# Reading a nanobody interface with a PqqD family protein

The starting design is a nanobody that lies across the strands of a PqqD family protein from Bacillota and reaches its helices through CDR3. All structures and binding effects described here are computed, and none has been measured.

Target sequence: MKLKNEFITYNTDDRQIMVATDTKLFSGLVKSNETAAFIIDCLKEETDEDSIIEKMLQEYDAPREVIAKDVHLVIEKLKGINAIDA

Starting nanobody: QVQLVESGGGSVQAGGSLRLSCAASGSISSFSILAWFRQAPGKGREGVAVIDDGRPMTDAVKGRFTISQDNAKNTLYLQMNSLKPEDTAMYYCAAYTGKIGPSIYIIPPSYLYWGQGTQVTVSS

This is the structural model for those sequences.
Amino acid sequence: MKLKNEFITYNTDDRQIMVATDTKLFSGLVKSNETAAFIIDCLKEETDEDSIIEKMLQEYDAPREVIAKDVHLVIEKLKGINAIDA
Amino acid sequence: QVQLVESGGGSVQAGGSLRLSCAASGSISSFSILAWFRQAPGKGREGVAVIDDGRPMTDAVKGRFTISQDNAKNTLYLQMNSLKPEDTAMYYCAAYTGKIGPSIYIIPPSYLYWGQGTQVTVSS
């Protein structure tokens, strides 16, 4: 799975805003905290949920089950706005 | 109820500059997100530049456009430099005044306050 190329991100130290650049896609805003932004940045290249979870475990001191829920939530929200090439 | 009114649009030759203004009817410093969008003929509305909680985001159009806000004047700005014909569009300011949810938060366009737009035309 991979984030569609039409979605572009703007970053600060601890926030991300994402917008679409295509007429047939989402024309609102997506605001992400630091951890959701990390997950979205992983999706800029072809990947899967398990690979993202392993990267998050290297960066964050949290239980695997908590990280896995967060990864799944972010991916499901992005699918809901048609932002993912599955 | 927030009202947004854009101004500063017009015609300019390629390589020129324009500064757009967006006057707000509320305290602009309390808005969660401020943004400029644009819509070229036959295309959808696309994001151009964003301020998140008073922090301008980088590189909206390869560094040619700079977003800023003046809280004392309740005004959002878009400085557009090195303009190209493909920058020809109706430019809209937008604001989100609500709370931000945890983690990832989807803000549909219907949750934004929108201005009526100002036309920018860049001739070659």

Residues are numbered sequentially along each chain, not by an antibody scheme. In CDR3, binder S103, Y105 and I107 pair backbone to backbone with target N33, K31 and L29, while binder I104 and I106 rest on a largely hydrophobic patch around target V30. CDR2 covers target Y10, R15 and I17, and the framework adds contacts of its own.

Each mutant is compared with the reference, the best design so far.

## 1. R55E

Binder R55, in CDR2, forms a salt bridge with target D14 but also lies near target R15. What does reversing its charge do?

Result: Predicted binding is much stronger, and R55E enters the reference. E55 forms a salt bridge with target R15, and binder D52 gains a backbone hydrogen bond to that residue. Turning repulsion into attraction probably outweighs losing the D14 bridge.

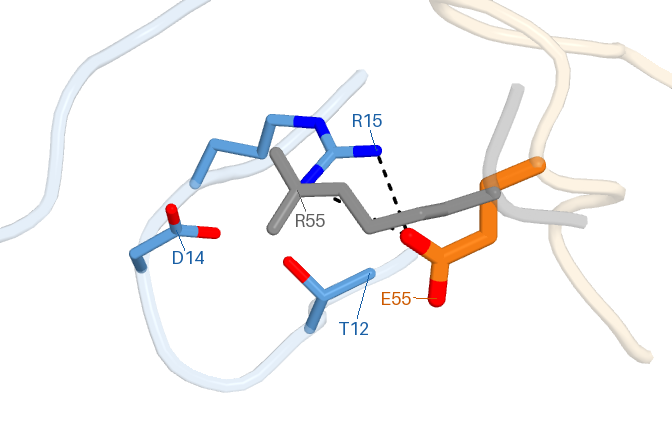
R55E, with the old side chain gray, the new one orange, and target T12, D14 and R15 blue. Here and below, any dashes link polar atoms that lie close in one sampled model; the discussion ignores those that don't recur across predictions.

## 2. P109N

In CDR3, binder P109 rests against target loop residues S27 and G28. How does a polar asparagine fare here?

Result: The mutation is predicted to be strongly deleterious and is dropped. N109 makes a backbone hydrogen bond with S27, but the G28 contact goes and the binder shifts. Proline's rigidity may be worth more than the added bond.

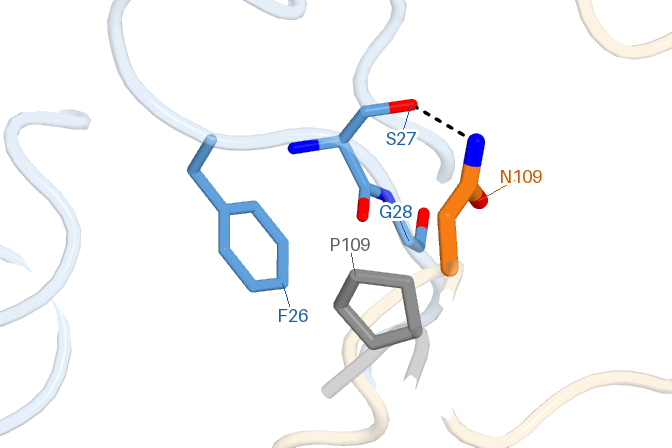
P109N beside target F26, S27 and G28.

## 3. P108F

Binder P108 only grazes target F26 and G28. What happens with an aromatic ring in its place?

Result: Predicted binding is weaker, so P108 stays. F108 lies against target F26 and I81, while binder I33 loses target L29. The new packing may not repay the removal of a proline that shapes CDR3.

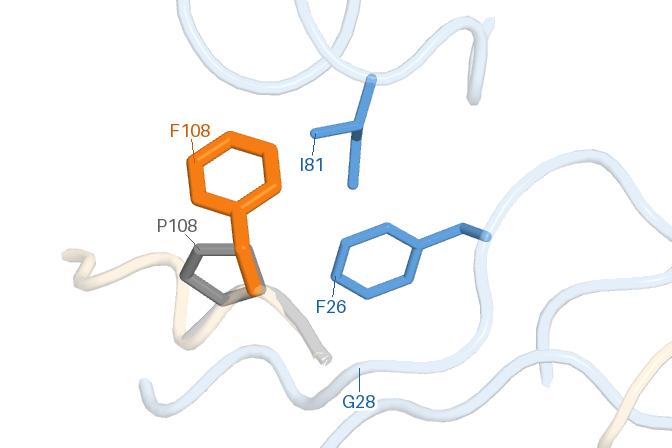
P108F with target F26, G28 and I81.

## 4. L112Y

Binder L112, late in CDR3, lightly contacts target G28 and L29. What does a larger tyrosine do?

Result: L112Y is predicted to be strongly deleterious and is discarded. The mutant has no reliable placement on the target, so its contacts cannot be read. The ring may fit poorly in leucine's space.

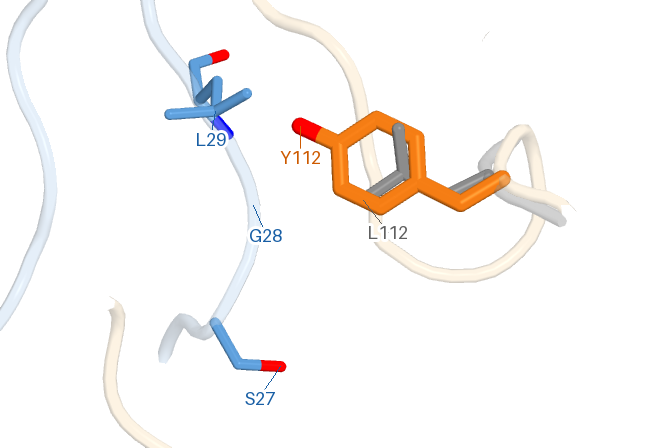
L112Y near target S27, G28 and L29.

## 5. D52P

Binder D52, in CDR2, forms salt bridges with target R15 and K31, makes a backbone hydrogen bond to R15 and touches I17. What follows from a proline here?

Result: Predicted binding is much weaker, and D52 remains. No dependable bound arrangement emerges. Proline removes the charge and restricts the backbone, and either could contribute.

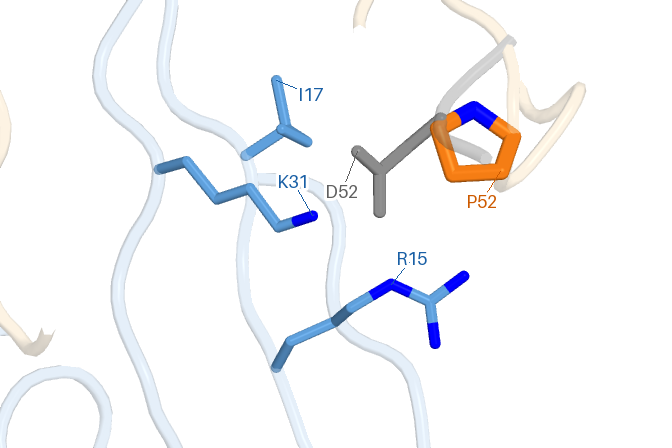
D52P laid onto the reference pose, with target R15, I17 and K31.

## 6. P109I

How does a hydrophobic isoleucine compare with binder P109, which sits on target S27 and G28?

Result: It is predicted to be deleterious, though less so than asparagine, and is not kept. I109 likewise gains a backbone bond with S27 and loses G28, suggesting that nonpolar character cannot replace the shape of the ring.

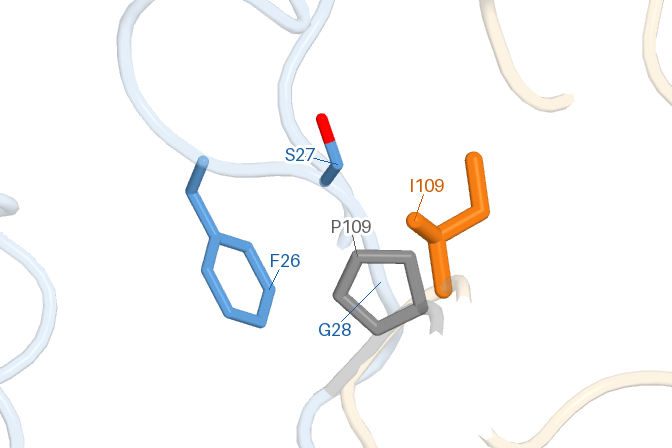
P109I beside target F26, S27 and G28.

## 7. P109Q

Glutamine is long, flexible and polar. What happens when it replaces binder P109 against target S27 and G28?

Result: Much weaker binding is predicted, and the reference stands. The mutant's position on the target is uncertain. Since three different replacements all lose, proline's hold on the backbone is a likely common factor.

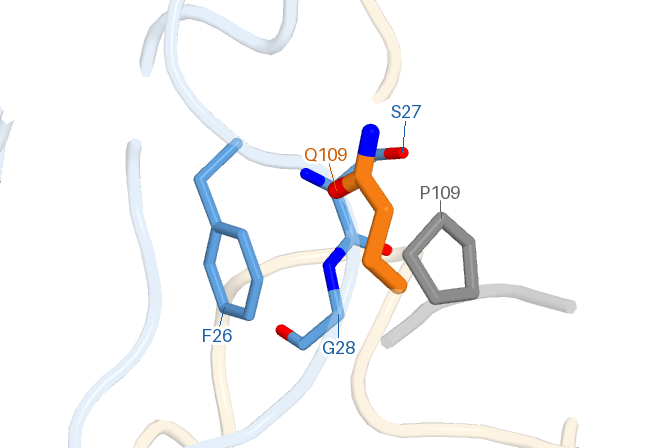
P109Q laid onto the reference pose, with target F26, S27 and G28.

## 8. Y111D

Binder Y111, in CDR3, has no consistent contact with the target. Does an aspartate there matter?

Result: Y111D is predicted to be beneficial and joins R55E in the reference. D111 makes no lasting contact either, but binder F37 now meets target G28, and binder G42 gains a backbone hydrogen bond to target K24. The effect may be indirect, as contacts at position 111 do not explain it.

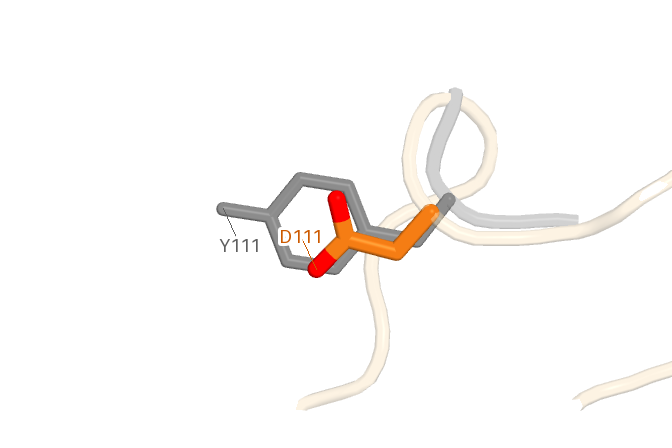
Y111D, with no target residue near enough to draw.

## 9. I106V

Binder I106 nestles among target F26, V30 and I81. What does trimming it by one carbon do?

Result: The change is predicted to be neutral, and the reference keeps I106. Valine reaches the same residues, so either branched hydrophobic side chain appears sufficient.

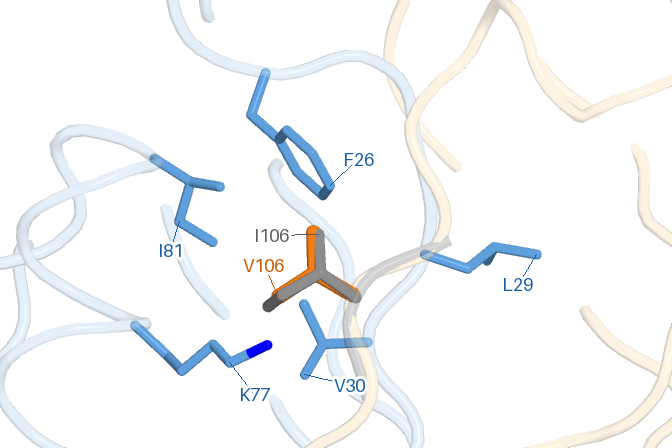
I106V among target F26, L29, V30, K77 and I81.

## 10. V50S

In CDR2, binder V50 leans on target strand residue I17. How does a small, polar serine compare?

Result: Predicted binding becomes much weaker, so V50 is retained. S50 hardly reaches I17, and framework contacts rearrange, with binder F37 leaving target S27 and G28. The likely cost is the loss of hydrophobic cover for I17.

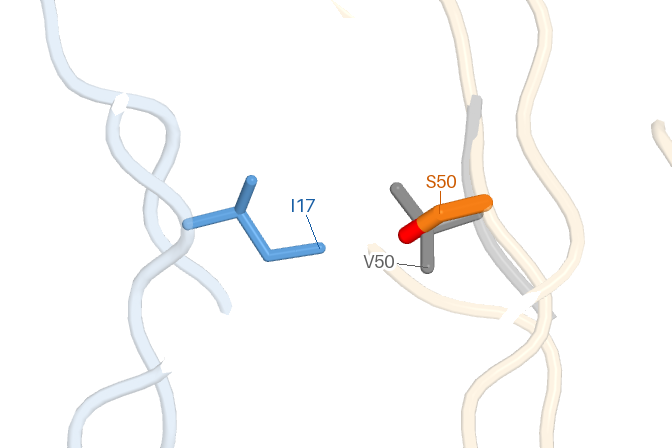
V50S and target I17, with the old binder laid onto the new pose.

## 11. D52W

Binder D52 touches target I17 and pairs with the positive R15 and K31. What if a bulky, uncharged tryptophan takes over?

Result: A strongly deleterious effect is predicted, and the mutant is set aside. W52 touches the same residues and keeps the backbone hydrogen bond, but the salt bridges vanish. Bulk seems a poor substitute for a well-placed charge.

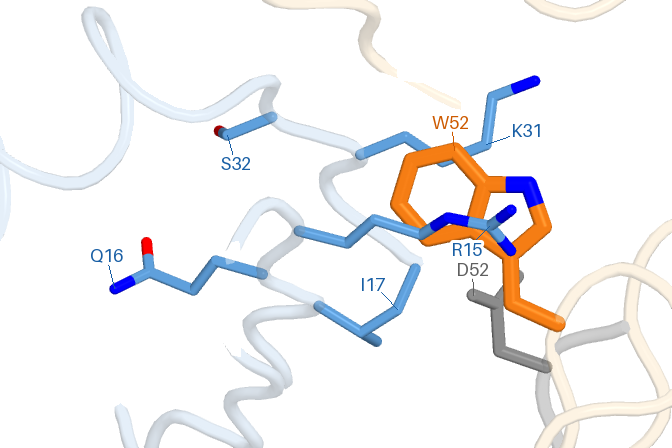
D52W with target R15, Q16, I17, K31 and S32.

## 12. D59M

Binder D59, in CDR2, just brushes target Y10. What does methionine do in its place?

Result: Stronger binding is predicted, and D59M is carried forward with R55E and Y111D. M59 spreads over target I8, T9, Y10, I17, M18 and V19. Its flexible, nonpolar chain probably suits this strand surface well enough to offset losses nearby, where binder M57 leaves target T12 and binder A60 loses a backbone hydrogen bond to Y10.

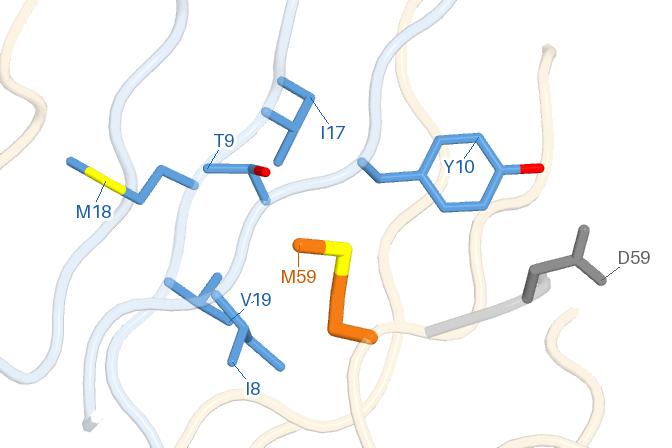
D59M with target I8, T9, Y10, I17, M18 and V19, the old binder laid onto the new pose.

## 13. L112V

Binder L112 now skims target S27, G28 and L29. What is the effect of a shorter valine?

Result: Predicted binding is much weaker, and L112 stays. V112 keeps only a faint contact with G28. Binder F37 and R45 lose target S27, and binder K43 loses its salt bridge with target D22, although other framework contacts form. With tyrosine also disfavored, leucine's shape may help seat the framework.

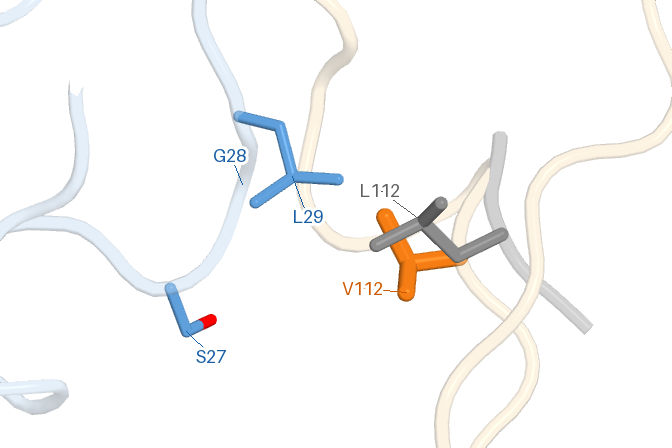
L112V near target S27, G28 and L29.

## 14. D53G

Binder D53 makes glancing contact with target R15. What happens without its side chain?

Result: D53G is predicted to be neutral and is not adopted. G53 has no persistent target contact. Binder D52 and E55 already pair with R15, which may make this acid dispensable.

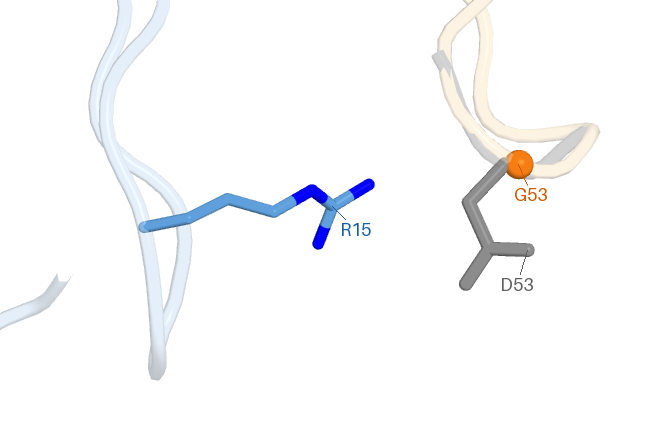
D53G near target R15.

## 15. I104F

Binder I104 sits between target strand residue V30 and helix residues V74, K77 and L78. How does the larger phenylalanine fare?

Result: I104F is predicted to be strongly deleterious, leaving the reference unchanged. F104 keeps those contacts and adds target A36 and I40, while binder M59 loses target I8 and T9. The ring may nudge the binder out of its fit elsewhere, though the local contacts alone do not explain the loss.

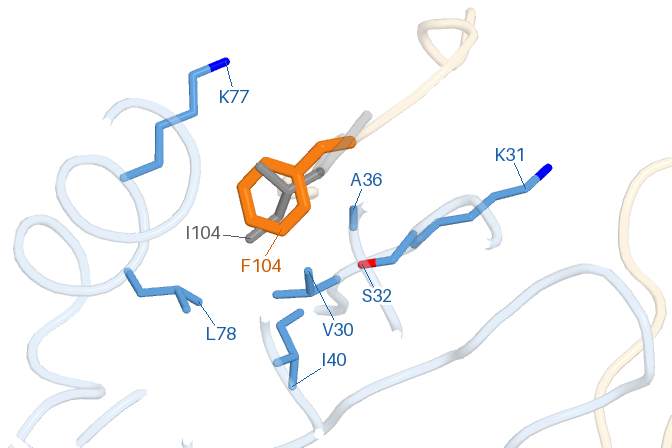
I104F among target residues including V30, A36, I40, K77 and L78.

## 16. D52E

Binder D52 bridges target R15 and K31 while touching I17. What does glutamate, with the same charge and one more carbon, do?

Result: Predicted binding is much weaker, so D52 is kept. E52 retains the salt bridges but loses I17 and the backbone hydrogen bond to R15. Some framework contacts with target S27 and D22 also go. Together with proline and tryptophan, this suggests that the site needs both aspartate's charge and its short reach.

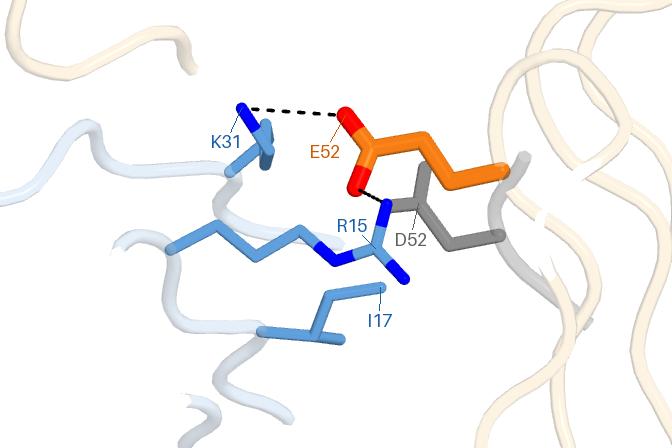
D52E with target R15, I17 and K31.

## The final design

The best design is R55E+D59M+Y111D. Its predicted binding is much stronger than that of the starting nanobody, and its interface is modelled with confidence.

Final sequence: QVQLVESGGGSVQAGGSLRLSCAASGSISSFSILAWFRQAPGKGREGVAVIDDGEPMTMAVKGRFTISQDNAKNTLYLQMNSLKPEDTAMYYCAAYTGKIGPSIYIIPPSDLYWGQGTQVTVSS

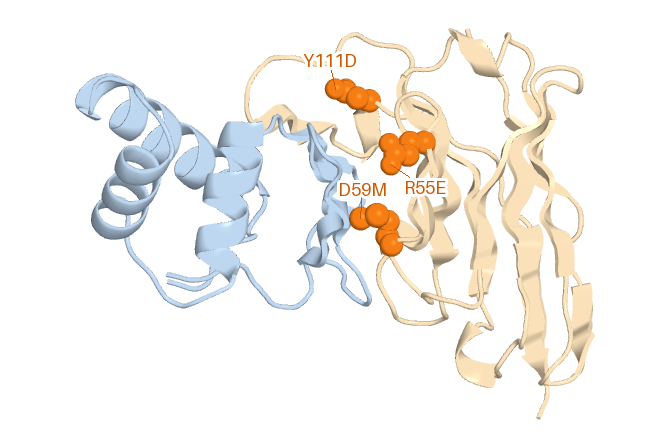
The final complex, with the target pale blue, the binder pale orange and the side chains that differ from the start as orange spheres.

## What this target wants

The predictions favor a CDR3 whose backbone pairs with target L29, K31 and N33, with branched hydrophobic side chains around target V30: isoleucine at binder position 104, and isoleucine or valine at 106. They also favor prolines at 108 and 109 and leucine at 112, probably for shape. Aspartate is preferred to tyrosine at 111, for unclear reasons.

In CDR2, they favor aspartate at 52 facing target R15 and K31, and glutamate at 55 facing R15. The strand surface around target I17 is best served by nonpolar partners, valine at binder position 50 and methionine at 59.

They disfavor arginine at binder position 55, serine at 50, aromatic rings at 104, 108 or 112, and every tested replacement of D52 or P109. Even the conservative D52E and L112V are predicted to weaken binding greatly, and added contacts do not by themselves make a better design.